Mutations in a nanobody against a DUF370 domain-containing protein

The target is a DUF370 domain-containing protein from Eubacteriales.

Target sequence: MFIHIGANYMVKKDKIIAILDLEAISNSQISKQMLKSMQKNNDIHRIYEGGKEKSLIITTSGNYISPISSFTLLKRSFSKIGIE

Starting nanobody, numbered sequentially along the chain: EVQLVESGGGVVQPGRSLRLSCAASGFTISSHYMHWVRQAPGKGLEWIGNIFPGGRIYYNPSLKSLVTISRDDSTNTLYLQMNSLRAEDTAIYYCARLAGIFISGIGIYYGFDYWGKGTLVTVSS

This is the structural model for those sequences.
Amino acid sequence: MFIHIGANYMVKKDKIIAILDLEAISNSQISKQMLKSMQKNNDIHRIYEGGKEKSLIITTSGNYISPISSFTLLKRSFSKIGIE
Amino acid sequence: EVQLVESGGGVVQPGRSLRLSCAASGFTISSHYMHWVRQAPGKGLEWIGNIFPGGRIYYNPSLKSLVTISRDDSTNTLYLQMNSLRAEDTAIYYCARLAGIFISGIGIYYGFDYWGKGTLVTVSS
């Protein structure tokens, strides 16, 4: 099952290790430092520029920053089709 | 009751190695996103690295060559191995748990909910 994570990117559900809610996590200084450090050296693909970054998706094959909220991604994980 | 207890700190000479432990109780550490964080005297908090449920590890790039994170699931303990210690590594070292929700096999993480009291490491001659 594939989950649409923004623009033309899709990931298999079983390849997802974790989703970090950037809106909630960014409320603390240590979380901001963690996110900044992870972004510098961990091969993070930014799916959308110009919009608010809402989630960081960690997968076995790549890491993505997405304008799609963690809640929306969770909803998509319940769909049999895995789109929307 | 969730508790995190760091240990293994102390006074060490520059160039030496030290292993810190974080004993967890009240939850299974292999099911949670665990972190090491430190705070040097008069400085802000600095993230060291983390370990996911499944074992994937990420490090702060500035510390990557100096530290190794590991986990022993049988003793519910998180470790931080530090090598080639320098005076600037003097700090209180904390372990912390990232709060998350597991639904449908996916973990969503939204902030730190538990911290240990810390263990002091002093690197001096």

All structures and binding outcomes here are computed predictions, and none is an experimental measurement.

The first mutant carries G107E and I108V in CDR3 and is predicted to bind worse than the starting design, which remains the incumbent. Binder Gly107 makes a backbone-to-backbone hydrogen bond with target Ile19, and binder Ile108 rests against target Ser70 and Leu74. The mutant cannot be placed reliably. A charged side chain may disturb the backbone pairing, or valine may be too short.

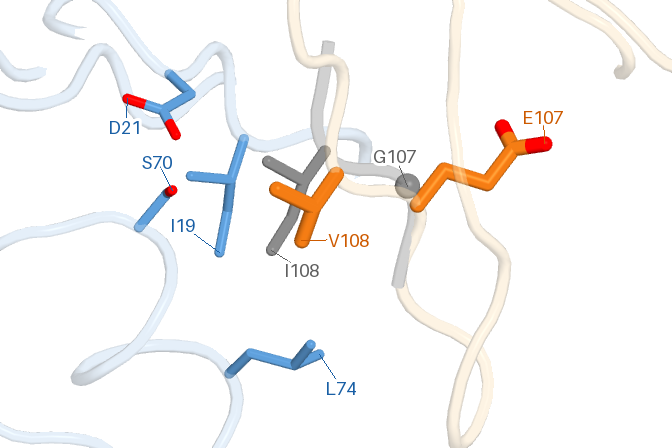
G107E and I108V near target Ile19, Asp21, Ser70 and Leu74, with old side chains gray, new ones orange and target residues blue. These views use one predicted model apiece and draw its polar contacts as dashes; a bond that most other predictions lack is treated as absent in the text.

I108L alone is computed to be unfavorable. With isoleucine's contact to target Ser70 and Leu74 altered, the binding mode becomes uncertain. Leucine is equally large and similarly hydrophobic, so where the side chain branches probably matters.

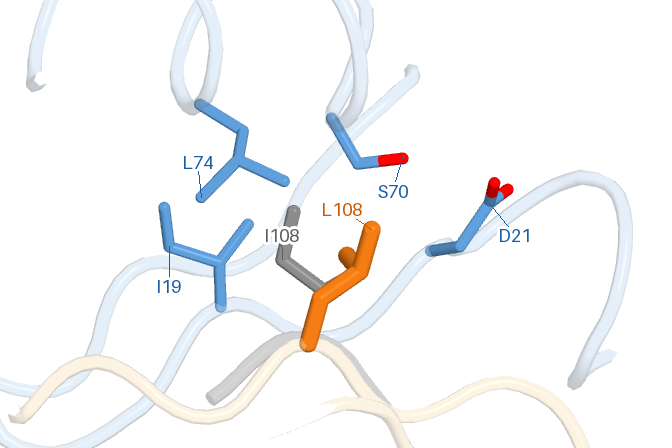
I108L beside target Ile19, Asp21, Ser70 and Leu74.

Y110N, in CDR3, is expected to hurt. Binder Tyr110 only grazes target Asp21, Ala24 and Ile25, yet asparagine yields no dependable complex. Such light contacts do not explain the loss, though the ring may support the loop's shape.

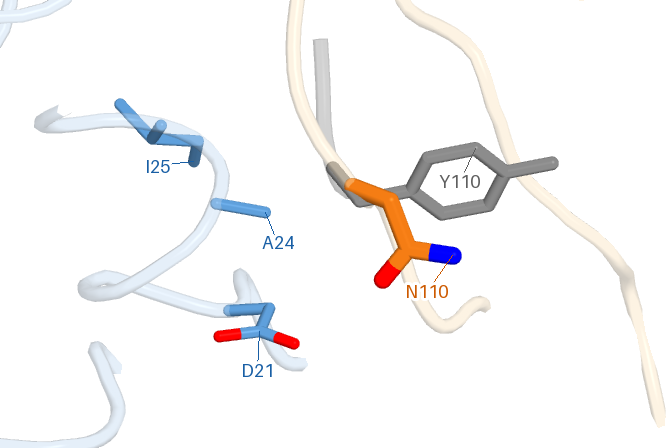
Y110N beside target Asp21, Ala24 and Ile25.

With Y33R in CDR1 and R56G in CDR2, the nanobody is predicted to bind worse. Binder Tyr33 lies against target Leu20, and binder Arg56 just reaches target Thr59. The mutant's position is unresolved. A charge beside leucine is a plausible cost, but glycine could also loosen CDR2.

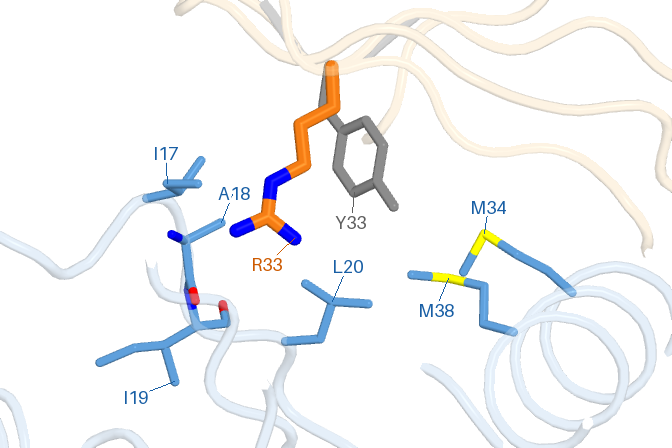
Y33R laid onto the incumbent's pose, near target Ala18, Leu20, Met34 and Met38.

The CDR3 pair S104I and I108Y is computed to be unfavorable. Binder Ser104 hydrogen-bonds to target Lys13 through both backbone and side chain, and touches target Phe78. Isoleucine lacks its hydroxyl, while tyrosine at 108 may crowd target Ser70 and Leu74. No reliable structure emerges to distinguish these effects.

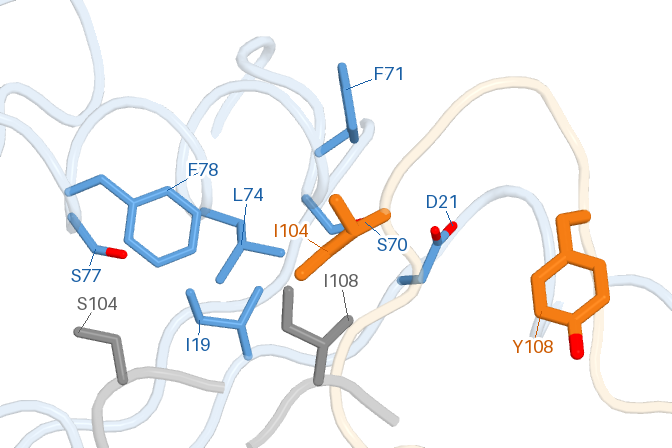
S104I and I108Y laid onto the incumbent's pose, near target Ser70, Leu74 and Phe78.

Combining G107D with I108Y is expected to hurt. Both mutations add bulk where CDR3 meets the backbone of target Ile19 and the helix bearing target Leu74. This stretch may have little spare room, although the mutant's own contacts are too uncertain to read.

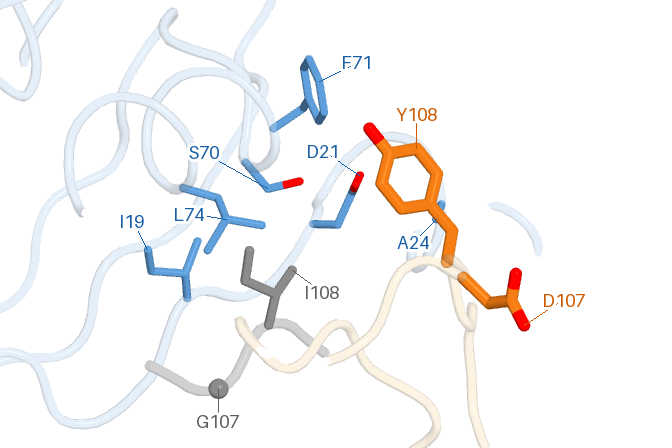
G107D and I108Y laid onto the incumbent's pose, near target Ile19, Asp21, Ser70 and Leu74.

The single mutant S104I is predicted to bind worse. It has no well-defined placement, even with binder Ile108 intact. Losing the side-chain hydrogen bond to target Lys13 is a likely reason, and extra bulk near target Phe78 may contribute.

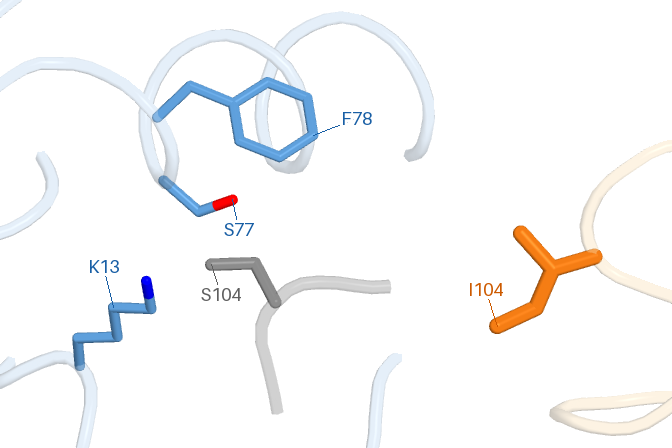
S104I laid onto the incumbent's pose, near target Lys13, Ser77 and Phe78.

Y33F in CDR1 with Y58H in CDR2 is computed to be favorable, and this mutant becomes the incumbent. Without its hydroxyl, the ring at binder position 33 shifts its contact from target Leu20 to Ala18. Binder Tyr58 touches target Met38 and Asn42 and hydrogen-bonds to Asn63, whereas histidine hydrogen-bonds to target Asn42. Phenylalanine may suit the nonpolar strand better, but neither mutation can be credited separately.

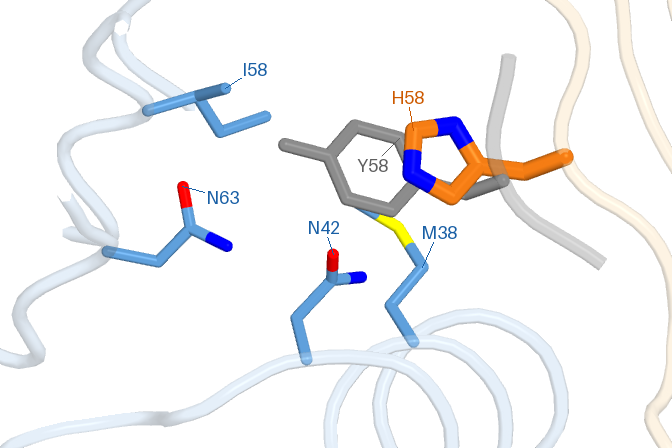
Y58H among target Met38, Asn42, Ile58 and Asn63.

On this background, H58Y with I108L is expected to hurt. The mutations replace the histidine bonded to target Asn42 and the isoleucine lying against target Ile19, Ser70 and Leu74, and leave no trustworthy complex. Given its earlier result alone, I108L could account for the loss.

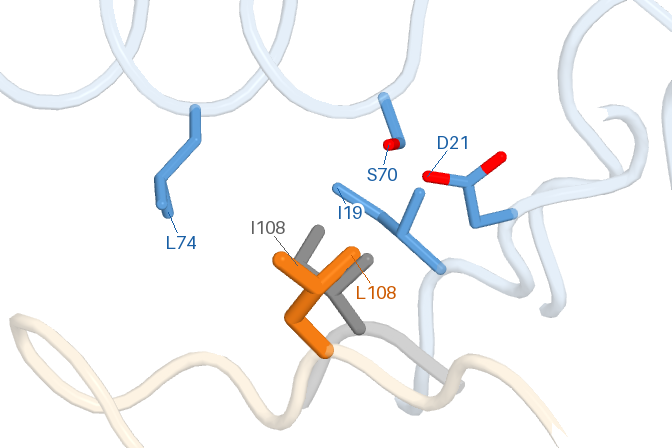
I108L near target Ile19, Asp21, Ser70 and Leu74.

The CDR2 mutant F52L is predicted to bind far better and takes over as incumbent. Binder Phe52 contacts target Met38 and Ile58, while leucine keeps only Ile58. The gains appear nearby: binder Arg56 now hydrogen-bonds to target Asn63 and the backbone of target Thr59, and binder His58 meets target Met38. Binder Tyr109 gives up target Leu20. The smaller hydrophobic side chain may let the rest of CDR2 settle closer.

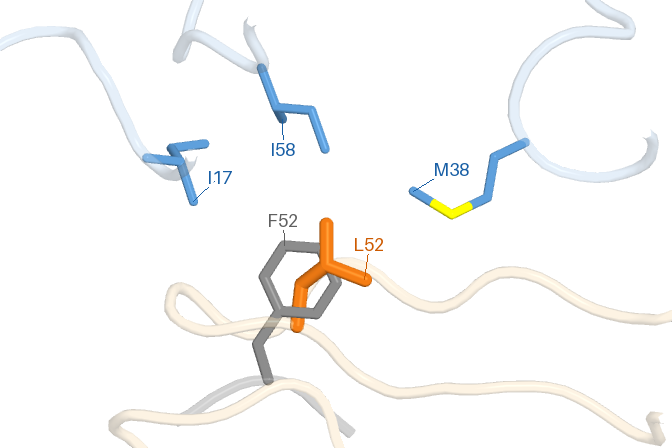
F52L beside target Ile17, Met38 and Ile58.

H58Y with I108L, now alongside binder Leu52, is computed to be unfavorable. Tyrosine keeps target Met38, adds Asn41 and Ile44, and hydrogen-bonds to target Asp43 and Asn63. Binder Tyr109 also regains target Leu20. However, binder Leu108 leaves target Ser70 and Leu74 for Ile19, and a poorer fit there may outweigh the added contacts.

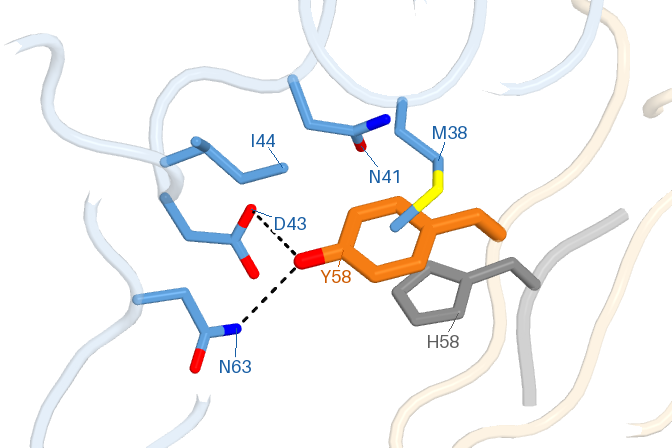
H58Y among target Met38, Asn41, Asp43, Ile44 and Asn63.

F33N, in CDR1, is expected to hurt greatly. Binder Phe33 covers a nonpolar patch of target Ala18, Leu20, Met38 and Ile58, whereas asparagine hydrogen-bonds to the backbone of target Ile17. The nanobody shifts: its Val37 and Trp47 lose target Ile30, and its His35 loses target Met34. New framework contacts with target Met34, Ser37 and Met38 apparently cannot replace the lost hydrophobic burial.

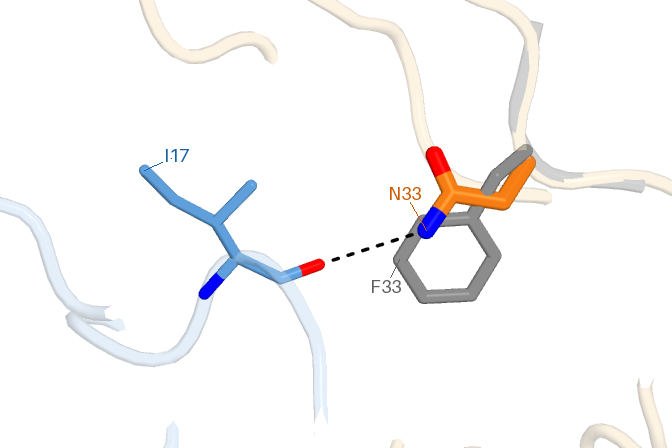
F33N beside target Ile17, with the old binder laid onto the new pose.

A mutant with S104G and I108L is predicted to bind much worse. Glycine retains the backbone hydrogen bond to target Lys13 but loses the side-chain bond and the contact with target Phe78. Leucine again trades target Ser70 and Leu74 for Ile19. Binder Tyr109 picks up target Leu20, but binder Arg56 loses its hydrogen bonds, suggesting that disturbances in CDR3 reach CDR2.

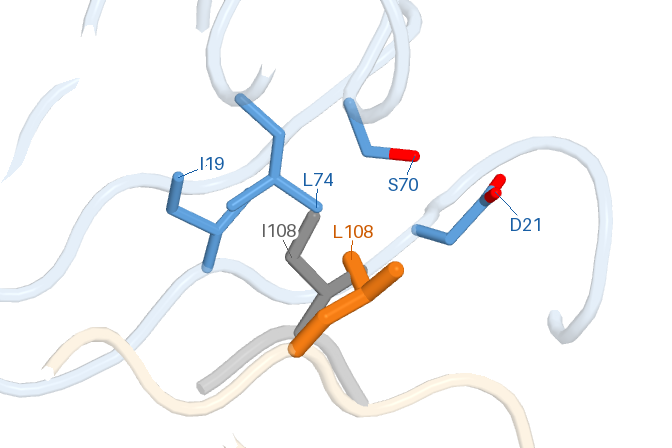
I108L with target Ile19, Asp21, Ser70 and Leu74.

I108T with Y110I is computed to be strongly unfavorable. Threonine is smaller and more polar than the isoleucine facing target Ser70 and Leu74, and Y110I removes the ring near target Asp21, Ala24 and Ile25. The resulting complex is uncertain, and either mutation could be responsible.

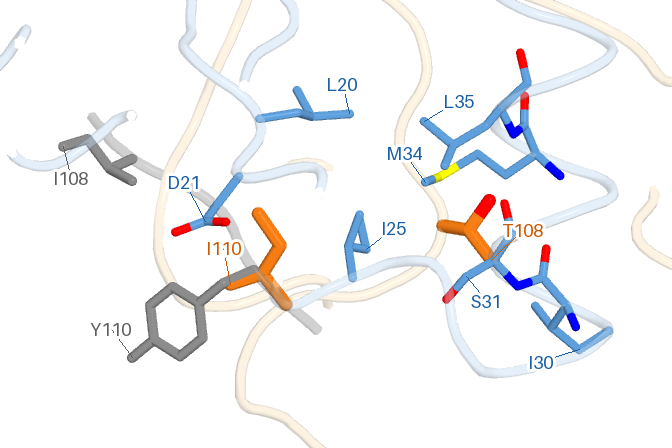
I108T and Y110I laid onto the incumbent's pose, near target Leu20, Asp21, Ile25 and Met34.

Together, I103Y and Y109M in CDR3 are expected to hurt badly. Binder Ile103 sits against target Leu74 and Phe78, while binder Tyr109 touches target Ala18 and pairs its backbone with target Ile19 and Asp21. The mutant finds no convincing orientation. Methionine can make the same backbone bonds, so side-chain fit at either site is the likelier problem.

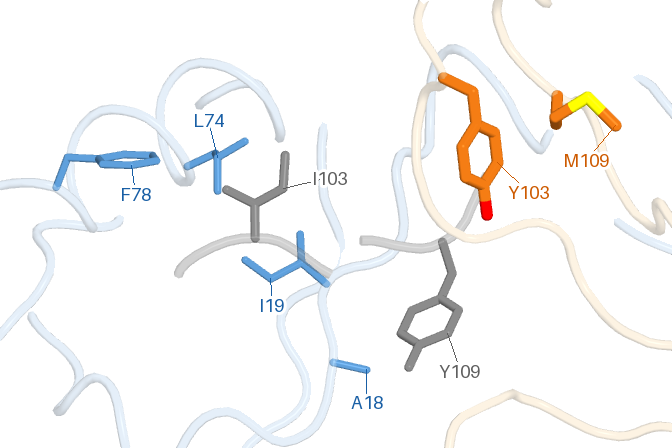
I103Y and Y109M laid onto the incumbent's pose, near target Ala18, Ile19, Leu74 and Phe78.

With H58Y and Y110W, the nanobody is predicted to bind better, and both mutations enter the incumbent. Tyrosine keeps target Met38 and adds a hydrogen bond to target Asn63. Tryptophan, like the ring it replaces, only skims target Asp21, Ala24 and Ile25, while binder Ile106 gains target Ile16. The benefit could come from the added bond, a better-supported CDR3, or both.

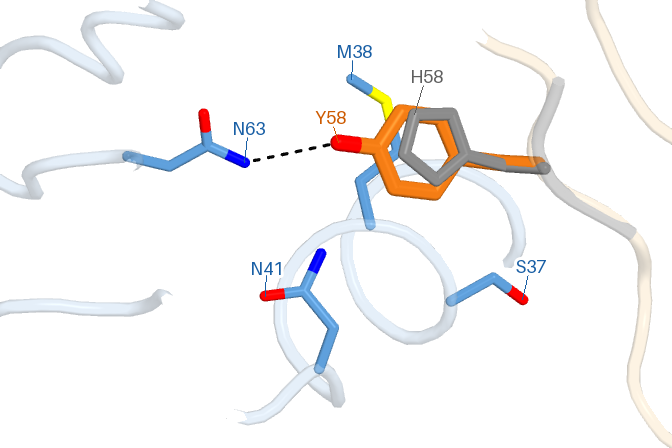
H58Y among target Ser37, Met38, Asn41 and Asn63.

I108L on this incumbent is computed to be highly unfavorable. Here leucine keeps target Ser70 and Leu74 and adds Ile19, and binder Tyr109 gains target Leu20, while binder Arg56 loses its bond to target Asn63. These contacts hardly explain so large a loss, but the result again suggests a preference for isoleucine's shape.

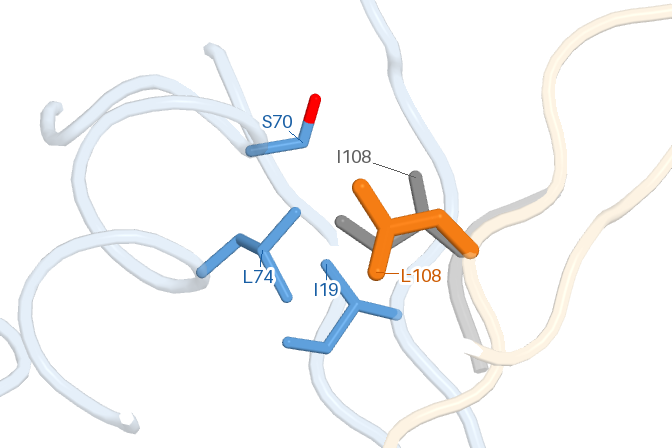
I108L beside target Ile19, Ser70 and Leu74.

R56L, in CDR2, is computed to be about neutral, so the incumbent keeps arginine. Hydrogen bonds to target Thr59 and Asn63 give way to a nonpolar contact with target Ile17, which appears to be a roughly even exchange.

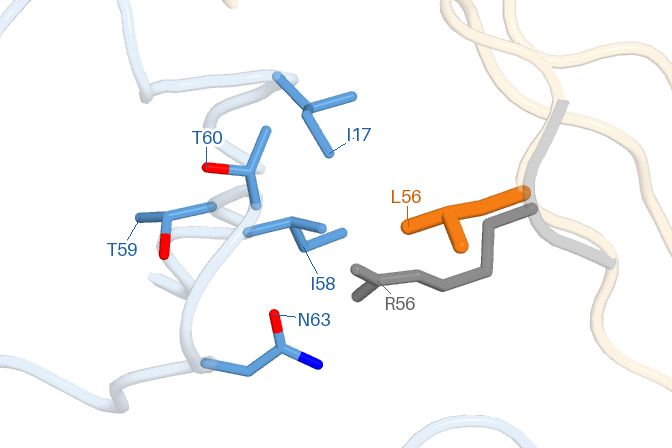
R56L among target Ile17, Ile58, Thr59, Thr60 and Asn63.

The best design overall carries Y33F, F52L and Y110W, with position 58 back at its original tyrosine. It is predicted to bind far better than the start, and its modelled interface is moderately confident.

Final sequence: EVQLVESGGGVVQPGRSLRLSCAASGFTISSHFMHWVRQAPGKGLEWIGNILPGGRIYYNPSLKSLVTISRDDSTNTLYLQMNSLRAEDTAIYYCARLAGIFISGIGIYWGFDYWGKGTLVTVSS

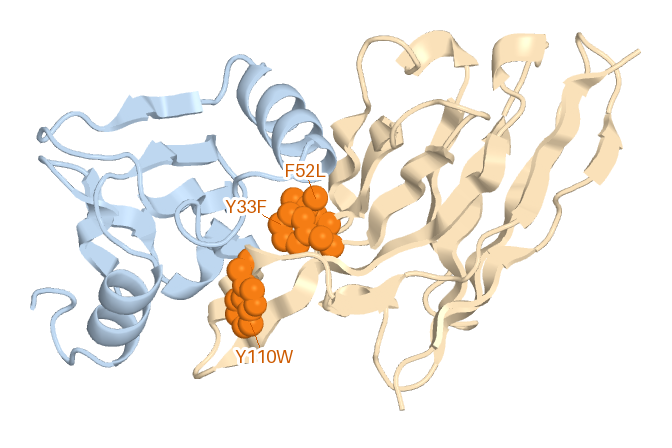
The final complex, with the target pale blue, the binder pale orange and side chains that differ from the start as orange spheres.

Against this target, the predictions favor a CDR3 whose Gly107 and Tyr109 pair with the backbone of target Ile19 and Asp21. They favor isoleucines at binder 103 and 108 against the helix around target Leu74, and serine at binder 104 for target Lys13. Binder 110 appears to need an aromatic ring despite its faint contact.

Outside CDR3, the predictions favor a nonpolar ring at binder 33 over target Ala18, Leu20 and Ile58, and leucine over phenylalanine at binder 52, the clearest single gain. Binder Tyr58 reaches target Met38 and Asn63, though its advantage over histidine is not isolated, and binder 56 accepts arginine or leucine. Binder His35, Val37, Leu45, Trp47 and Phe112 cover the helix bearing target Ile30 and Met34, but are untested by mutation.

The predictions argue against asparagine at binder 33 or 110, removing the hydroxyl at 104, and replacing Ile108, even with leucine. Arginine at binder 33 and acidic residues at 107 also look unfavorable, though that evidence comes only from double mutants.